Sequence variants of an antibody Fv against a Pseudomonas monooxygenase

The target was an antibiotic biosynthesis monooxygenase from Pseudomonas. The site combined hydrophobic helix and strand surfaces with loops carrying charged side chains.

Target sequence: MNTYALEKVVLIHTRECFSWTCARLMQESVAQLENAIGCMRCQLETVEPRVGHWAIHCAWNSIDAMRASLEHVFQPAFDALIAQDALLSIQVCEANSAGAAHGVR

Starting Fv: VH: EVQLVESGGGLVQPGGSLRLSCAASGFTSDIDLMNWVRQAPGKGLEWVGQIIELLQRTTTHYAESVKGRFTISRDDSKNSLYLQMNSLKTEDTAVYYCARRAFDPERTFYWGQGTTVTVSS VL: DIVMTQTPLSLSVTPGQPASISCKSSQSVVTEFGVTLLNWVLQKPGQSPQRLIYEVSKRDSGVPDRFSGSGSGTDFTLKISRVEAEDVGVYYCMQTLKGLTFGQGTKLEIK

A model of the two together, with the target as the first chain:
């Protein structure tokens, strides 16, 4: 069977006054995912750091791997941002086979 | 537009149970932070508890005065928030408001119109 | 738990005169990111509560500029520069760092 990837783009908006601290948290999350079983690719795109816009592009080889990443990596990171009143929005977007990131438009 | 509508209030005897609902519409975020706040007749506002739903996890917190007796939950549709109230006391008599903190830059608070619970023998 | 203490609990004001309400928190309401989660809420007679001020001094949309908030540490103040008849109601300070905790309320009345 050909390699199949579940591709998602996690769009994140954080408070702009702490964008550097938020960037570090995002980078730590990506580093965890890069070593996670079933994570084929994970890349942080800093859209606009002073405005606090981030995109994390991920690909997993199974639904179970994706759910584990959401539960064990993303959830704790976002819980920390909420506790600091630093998280403004999250949107998990589908990507298609034509590209790694396919914004919801 | 965001709307919050509470329902399920009424008269109940001490020791009884009652389930309040809050119907929420018009929000577009995958994050939800909802509160229950009550106001006894002639008294101030008192927080009851909150529910935070984020991705795959639901977290609840309660005021000490209701812990163990009240439970906040959501249905599978995520259109309704519930407050299950058990072992009701006369001190629980109040107007119950649901309040939503939006995840926008102003963290806007939306309030419902309230539903009245009367605990009386 | 964080206790919020308001003074005065009642205030009677002649229209056009200023009003000032104090709020003290029993502990810091500042996040580790340095955001102060102190709010002011108004409940007009027969109405649901509505937030006026967030982050100490930021006005919500539609709130007149005669309302101003200030403070530092654990001491906070709401000021109304010229009280109008529509300002009648009960004012609460509210923290949102750990759940929601309200002050006792300050009832504002017109003389």
């Amino acid at each position: 069977m050909n390699t199949y990837a579940l591709e998602k783009v996690v769009l994140i908006h954080t408070r702009e006054c702490f964008s550097w601290t938020c960037a570090r948290l995002m980078q730590e999350s990506v580093a965890q995912l890069e070593n996670a079983i079933g994570c084929m690719r994970c890349q942080l795109e800093t859209v606009e750091p002073r405005v606090g816009h981030w995109a994390i592009h991920c690909a997993w080889n199974s639904i179970d791997a994706m759910r584990a990443s959401l539960e064990h990596v993303f959830q704790p990171a976002f819980d920390a941002l909420i506790a600091q009143d630093a998280l403004l929005s999250i949107q998990v977007c589908e990507a298609n086979s034509a590209g790694a990131a396919h914004g919801v438009r | 537009e965001v709307q919050l509508v509470e329902s399920g209030g009424g008269l109940v005897q001490p020791g009884g149970s009652l389930r309040l609902s809050c119907a929420a519409s018009g929000f577009t975020s995958d994050i939800d932070l909802m509160n229950w706040v009550r106001q006894a007749p002639g008294k101030g506002l008192e927080w009851v508890g909150q529910i935070i739903e984020l991705l795959q996890r639901t977290t609840t917190h309660y005021a000490e005065s209701v812990k163990g007796r009240f439970t906040i939950s959501r249905d599978d549709s995520k259109n309704s928030l519930y407050l299950q109230m058990n072992s009701l006391k006369t001190e629980d008599t109040a107007v119950y408001y649901c309040a939503r903190r939006a995840f926008d830059p102003e963290r806007t608070f939306y309030w419902g119109q309230g539903t009245t619970v009367t605990v009386s023998s | 738990d964080i206790v919020m203490t308001q003074t005065p609990l009642s205030l009677s004001v002649t229209p056009g005169q200023p009003a000032s309400i104090s709020c003290k928190s029993s502990q810091s309401v500042v996040t580790e990111f340095g955001v102060t989660l102190l709010n002011w809420v108004l409940q007009k007679p027969g109405q649901s509560p509505q937030r006026l001020i967030y982050e100490v001094s930021k006005r919500d949309s539609g709130v007149p500029d005669r309302f101003s908030g200030s403070g530092s540490g654990t001491d906070f103040t709401l000021k109304i520069s010229r009280v109008e008849a529509e300002d009648v109601g009960v004012y609460y300070c509210m923290q949102t760092l750990k759940g929601l905790t309200f002050g006792q309320g300050t009832k504002l009345e017109i003389k």

All structures and outcomes here were predicted, and none was measured. Binder residues are marked VH or VL and numbered sequentially along each chain; residues with no chain label belong to the target. Each mutant was built on and compared with the current lead, initially the starting Fv.

Against the target, the VL Thr31 to Asn mutant was predicted to perform worse than the current lead. Threonine in CDR-L1 had rested against Gln84. Asparagine could not be placed reliably, so the cause was unclear.

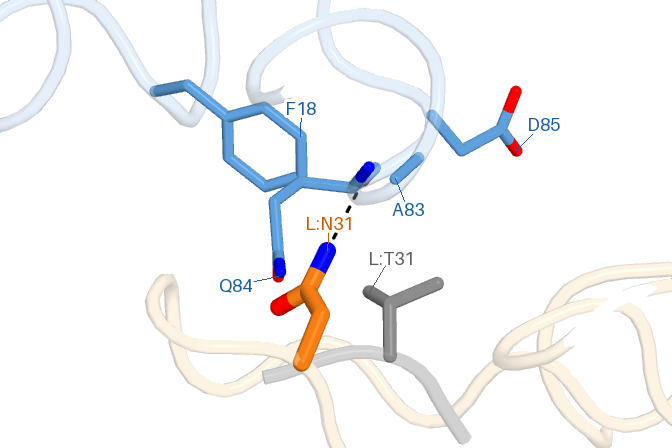
VL Thr31 to Asn near target Gln84 and Asp85, with the old side chain gray, the new one orange and target residues blue. Here and below, any dashes link polar atoms that lie close in one sampled model; only those that persist from model to model count as bonds in the text.

Relative to the current lead, VH Phe103 to Met was expected to bind worse. This CDR-H3 ring had packed against Ile82 and Leu88. No dependable pose emerged, but a flexible chain may have filled that hydrophobic space less well.

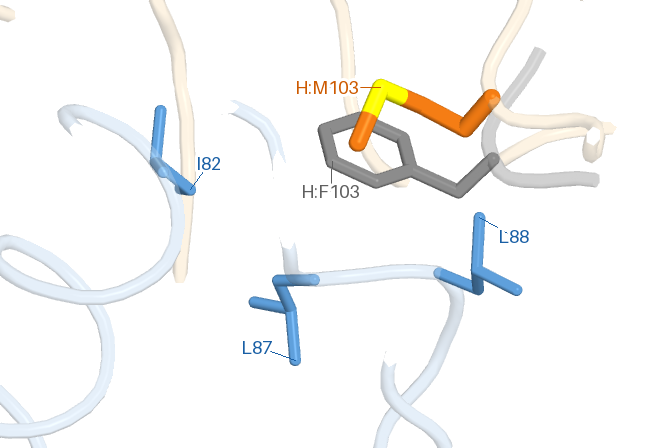
VH Phe103 to Met near target Ile82, Leu87 and Leu88.

VL Thr31 to Val with VL Val35 to Leu gave a worse predicted binder. The threonine had touched Gln84, and the original valine Arg15 and Phe18. The new arrangement was uncertain, and neither swap could be blamed alone.

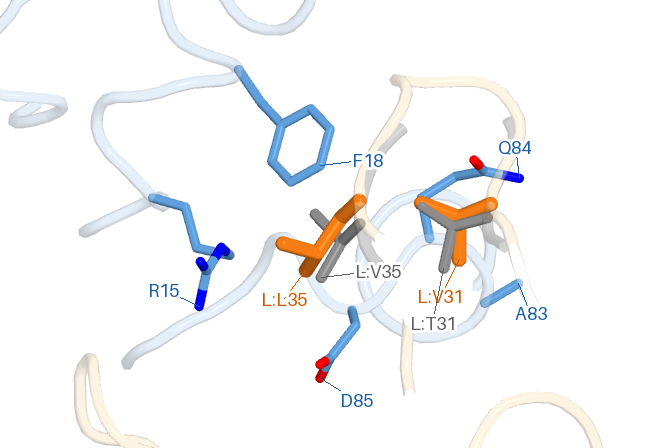
VL Thr31 to Val and VL Val35 to Leu near target Arg15, Phe18 and Gln84.

The form carrying VH Gln56 to Pro and VH Arg57 to Thr was modelled to grip less tightly. These CDR-H2 residues had contacted Leu70 and Gln75, respectively. Proline restricts the backbone and threonine lacks arginine's reach, but no reliable structure supported either explanation.

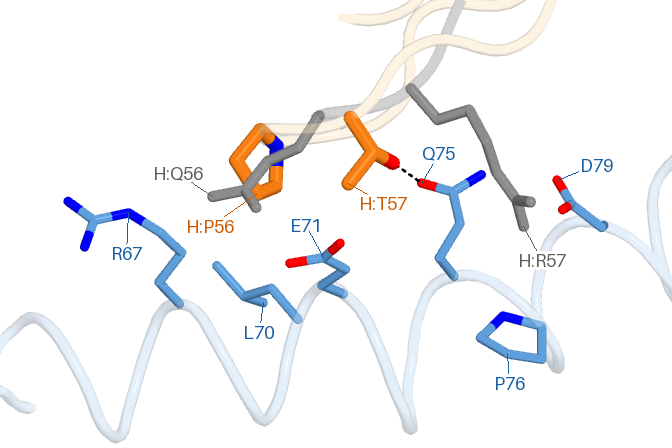
VH Gln56 to Pro and VH Arg57 to Thr near target Leu70, Gln75 and Asp79.

The mutant combining VH Leu55 to Tyr and VL Val35 to Ser was predicted to perform better and became the current lead. Leucine had touched Phe78, whereas the longer tyrosine reached Leu70 and Val92. Serine exchanged valine's packing on Arg15 and Phe18 for a hydrogen bond to Arg15. Either change could have contributed.

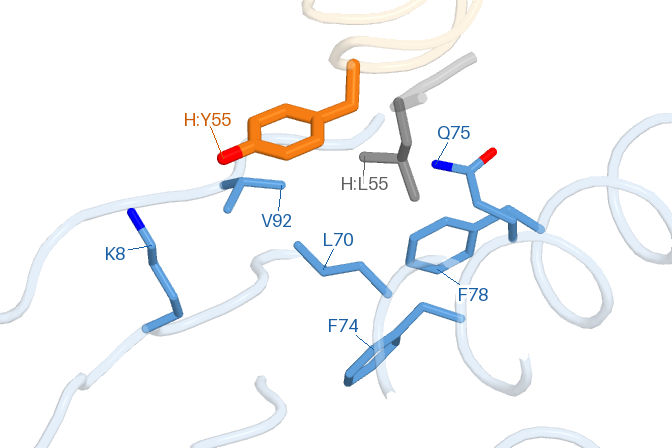
VH Leu55 to Tyr near target Leu70, Phe78 and Val92.

Relative to this lead, VH Ile31 to Leu was expected to bind far worse. The CDR-H1 isoleucine had been lying against Ile82, and leucine's placement was unresolved. Because the two are isomers, shape probably mattered, perhaps through branching next to the backbone.

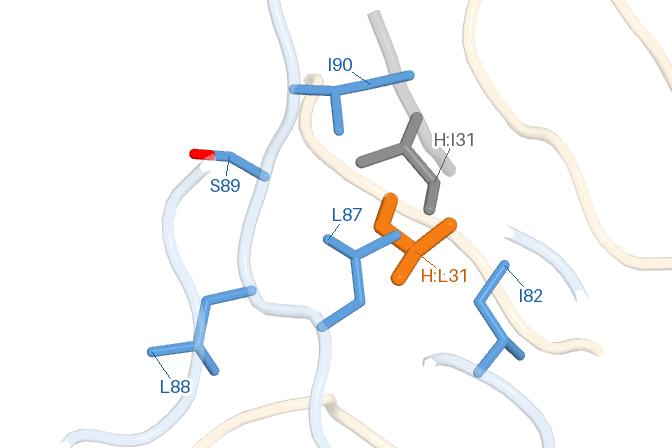
VH Ile31 to Leu near target Ile82, Leu87 and Ile90.

VH Ile31 to Val gave a better predicted binder and was carried forward. Contact shifted from Ile82 to Leu87 and Ser89, and VH Phe103 also reached Leu87. Valine keeps isoleucine's branch point with less bulk, which may have eased the fit.

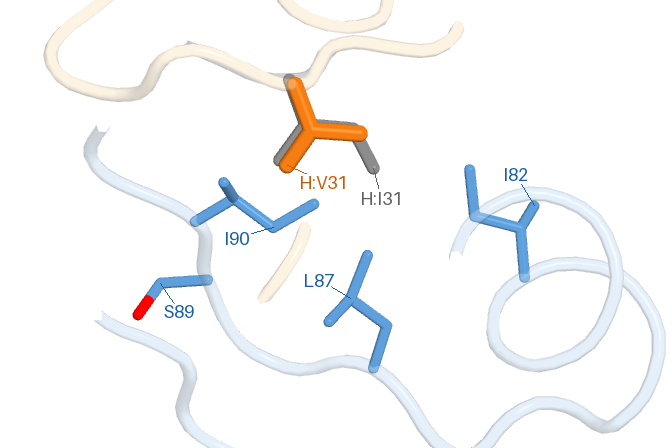
VH Ile31 to Val near target Ile82, Leu87 and Ser89.

The VH Leu54 to Ala form was modelled to grip more tightly and became the current lead. Packing against Gln75, Phe78 and Ile82 gave way to a backbone hydrogen bond to Gln75, which VH Gln56 also gained. VH Ile52 now met Ile82 and VH Tyr55 met Phe78, although CDR-H1 lost hydrogen bonds to Ile90 and Val92. The smaller residue apparently let CDR-H2 settle against the helix.

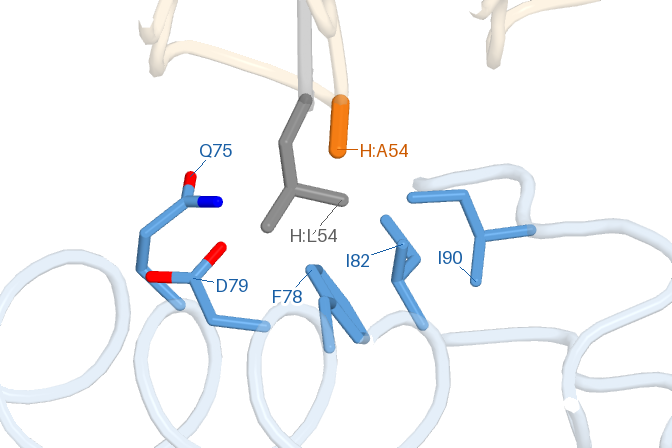
VH Leu54 to Ala near target Gln75, Phe78 and Ile82.

Against the target, the VH Tyr55 to Leu mutant was predicted to perform worse. Leucine kept Phe78 but traded Leu70 and Val92 for Phe74 and Gln75, while VL Ser35 lost contact with Asp85. This single reversal suggested that tyrosine's span was useful in itself.

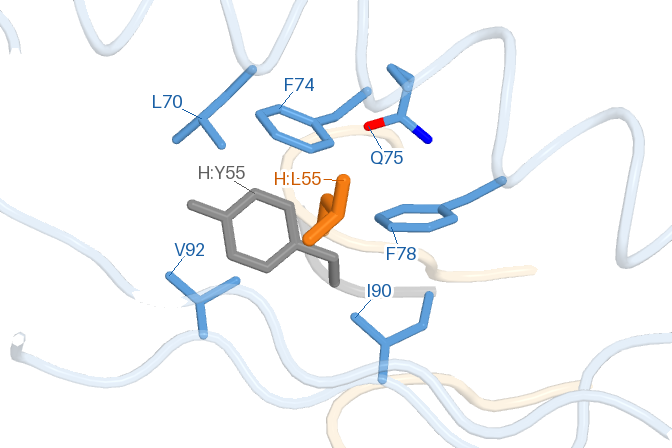
VH Tyr55 to Leu near target Leu70, Phe74, Phe78 and Val92.

Relative to the current lead, VH Pro105 to Trp with VL Glu55 to Asp was expected to bind worse. Proline had only grazed Leu88; tryptophan packed against Leu88 and Arg15 and made a backbone hydrogen bond to the latter. The shorter aspartate, however, lost glutamate's salt bridge to Arg15, and VL Ser35 lost its hydrogen bonds. These polar losses may have outweighed the added packing.

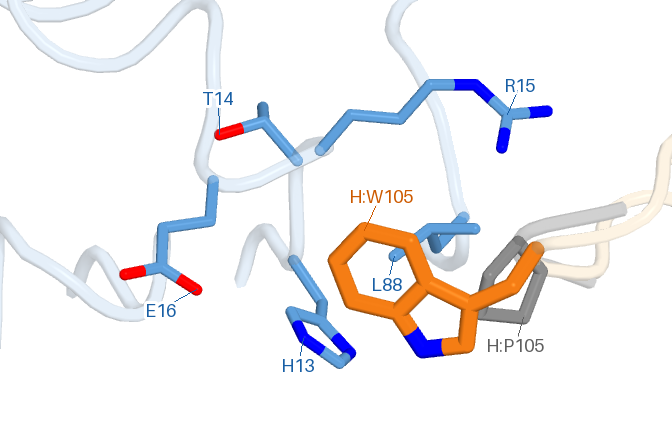
VH Pro105 to Trp near target Arg15 and Leu88.

VH Ala54 to Val yielded a worse predicted binder. Valine kept the backbone bond to Gln75 and added packing on Phe78 and Ile82, but VH Ile52 lost Ile82 and VH Gln56 lost its bond to Gln75. Bulk here seemed to cost the neighbours their contacts.

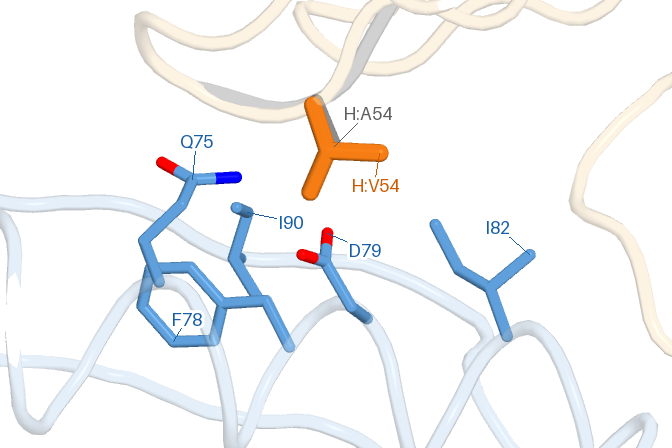
VH Ala54 to Val near target Gln75, Phe78 and Ile82.

The form with VH Asp30 to Thr and VH Asp104 to Gly was modelled to grip far less tightly. Threonine replaced packing on Ile90 with a hydrogen bond to its backbone, and glycine, like the aspartate before it, scarcely reached Leu88. VL Ser35 lost contact with Asp85. These modest changes did not explain so large a decline.

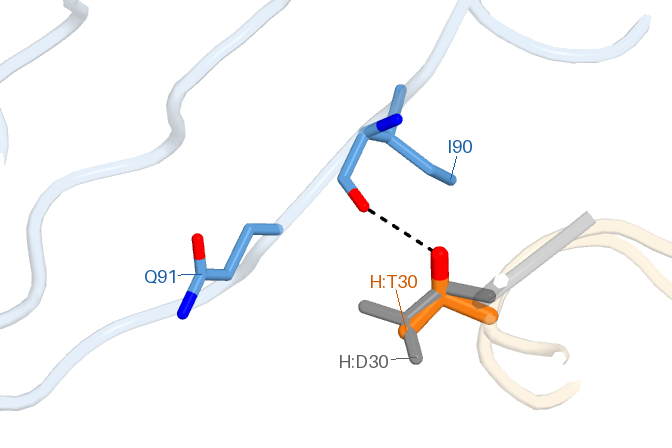
VH Asp30 to Thr near target Ile90 and Gln91.

The VL Phe33 to Trp mutant was predicted to perform on par with the current lead and was not retained. Both rings lay against Phe18, Thr21, Gln84 and Ala86, and the backbone bond to Gln84 persisted. Tryptophan also reached Cys22 and Leu81, suggesting room for a larger ring without clear benefit.

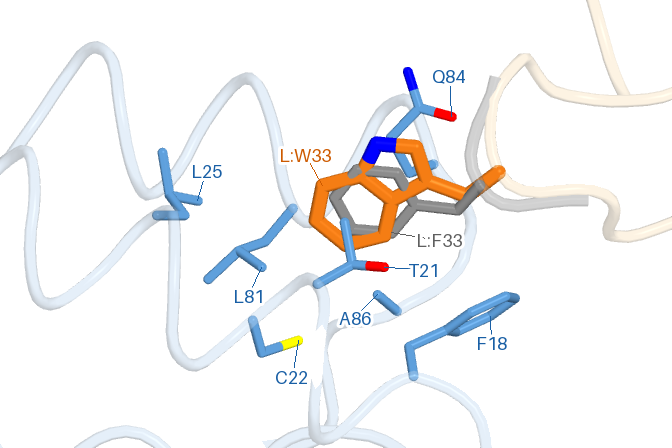
VL Phe33 to Trp near target Phe18, Cys22, Leu81 and Gln84.

Relative to the current lead, VH Tyr55 to Leu with VL Ser35 to Tyr was expected to bind far worse. Leucine again gave up Leu70 and Val92. The new VL tyrosine lay against Arg15, Asp85 and Ala86 without serine's hydrogen bonds to the charged pair. The decline exceeded that for leucine alone, suggesting that a small polar residue suited this spot better.

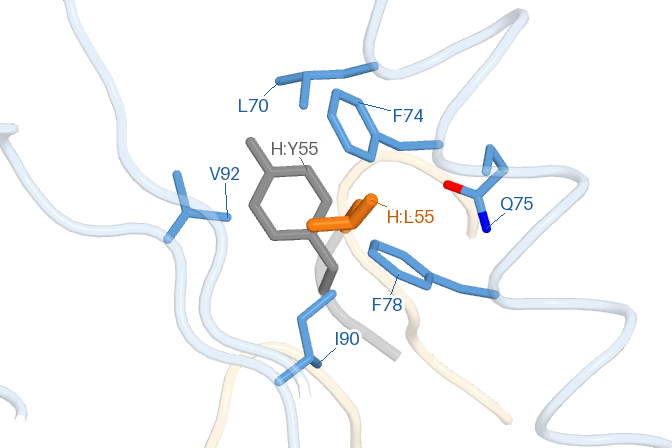
VH Tyr55 to Leu near target Leu70, Phe78, Ile90 and Val92.

VH Ile52 to Leu with VH Tyr55 to Leu produced a far worse predicted binder. VH Leu52 still touched Ile82, but VH Leu55 lacked tyrosine's reach to Leu70 and Val92, and VH Phe103 lost Leu88. Since VH Leu55 alone had cost less, altered branching at VH position 52 may have disturbed nearby packing.

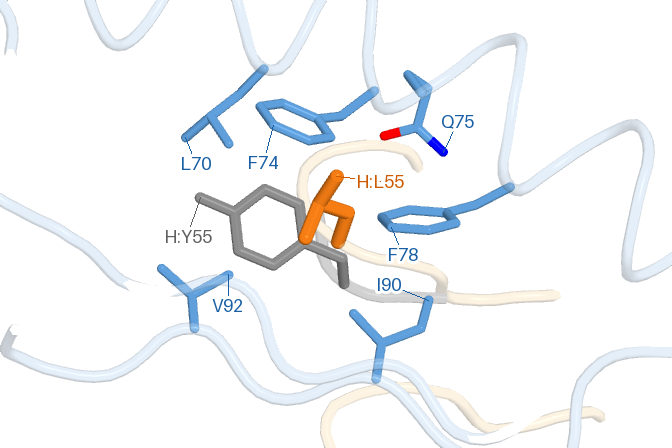
VH Tyr55 to Leu near target Phe74, Gln75 and Phe78.

The VH Phe103 to Ile form was modelled to grip far less tightly. The ring had spanned Ile82 and Leu88, and isoleucine's position remained uncertain. Together with the methionine result, this suggested that hydrophobicity alone could not replace a flat aromatic surface.

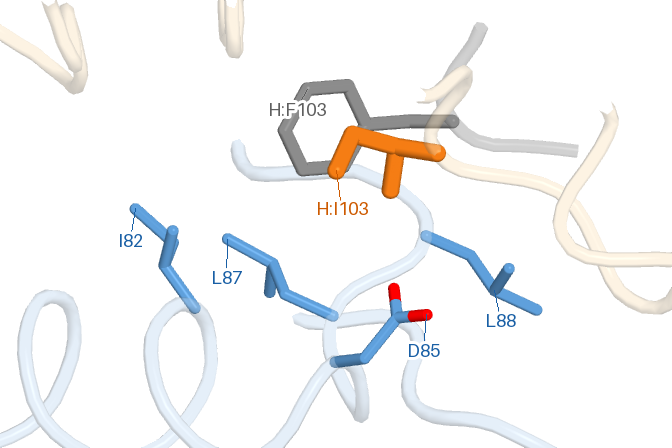
VH Phe103 to Ile near target Ile82, Leu87 and Leu88.

Against the target, the VH Ala54 to Ser mutant was predicted to perform about as well as the current lead, and alanine stayed. Serine preserved the backbone bond to Gln75 and added hydrogen bonds to Gln75 and Asp79. It was apparently small enough to fit, though its new bonds may only have repaid the cost of shedding water.

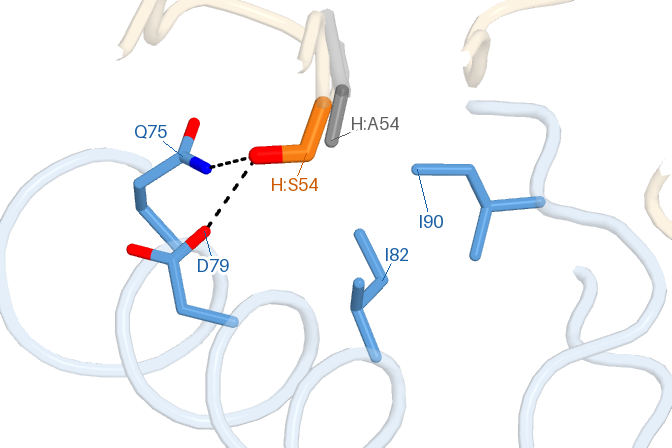
VH Ala54 to Ser near target Gln75 and Asp79.

Relative to the current lead, VH Phe103 to Ile with VL Phe33 to Tyr was expected to bind far worse. The VH ring had covered Ile82 and Leu88, and the VL ring Phe18, Thr21, Gln84 and Ala86. Neither replacement could be located reliably. Isoleucine alone had already caused a large decline, so tyrosine's effect remained unknown.

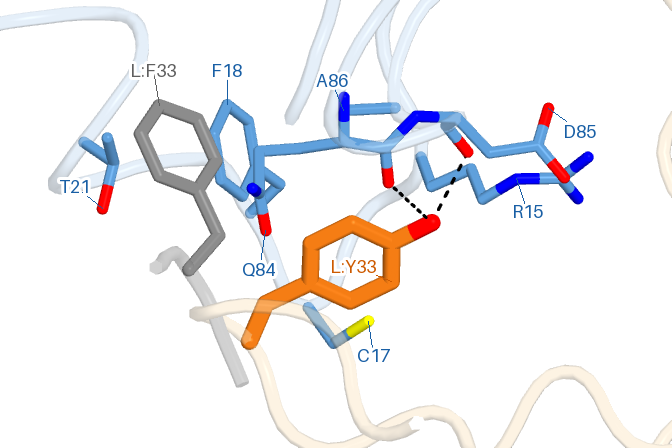
VL Phe33 to Tyr near target Phe18, Thr21 and Gln84.

The best design overall carried VH Ile31 to Val, VH Leu54 to Ala, VH Leu55 to Tyr and VL Val35 to Ser. It was predicted to bind far better than the starting Fv, with a confidently modelled interface.

Final Fv: VH: EVQLVESGGGLVQPGGSLRLSCAASGFTSDVDLMNWVRQAPGKGLEWVGQIIEAYQRTTTHYAESVKGRFTISRDDSKNSLYLQMNSLKTEDTAVYYCARRAFDPERTFYWGQGTTVTVSS VL: DIVMTQTPLSLSVTPGQPASISCKSSQSVVTEFGSTLLNWVLQKPGQSPQRLIYEVSKRDSGVPDRFSGSGSGTDFTLKISRVEAEDVGVYYCMQTLKGLTFGQGTKLEIK

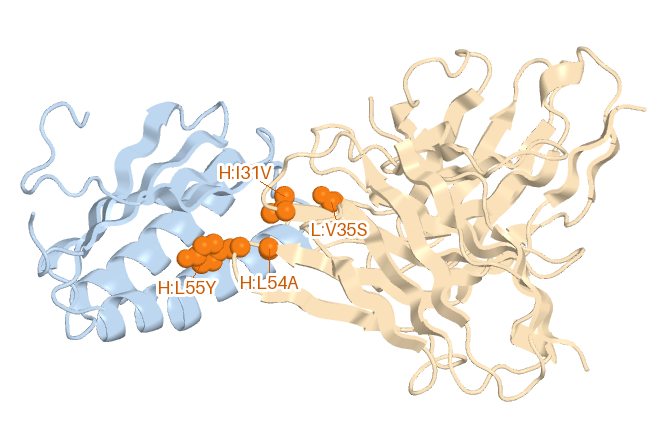
The final complex, with the target pale blue, the binder pale orange and the side chains that differ from the start as orange spheres.

On the target's hydrophobic surface, the predictions favored two aromatic rings: VH Phe103 against Ile82 and Leu88, and VH Tyr55 across Leu70, Phe78 and Val92. Nearby, they preferred a small alanine or serine at VH position 54 beside Gln75, a compact valine at VH position 31 and probably isoleucine at VH position 52. At the loops, they accepted phenylalanine or tryptophan at VL position 33 and appeared to favor polar partners for the charged pair. VL Ser35 bonded to both Arg15 and Asp85, while salt bridges joined VL Glu55 to Arg15, and VH Arg101 and VH Arg107 to Asp85. The predictions argued against aliphatic replacements for either VH ring, leucine at VH position 31, bulk at VH position 54, asparagine at VL position 31, and swaps that traded the polar bonds around Arg15 and Asp85 for extra packing.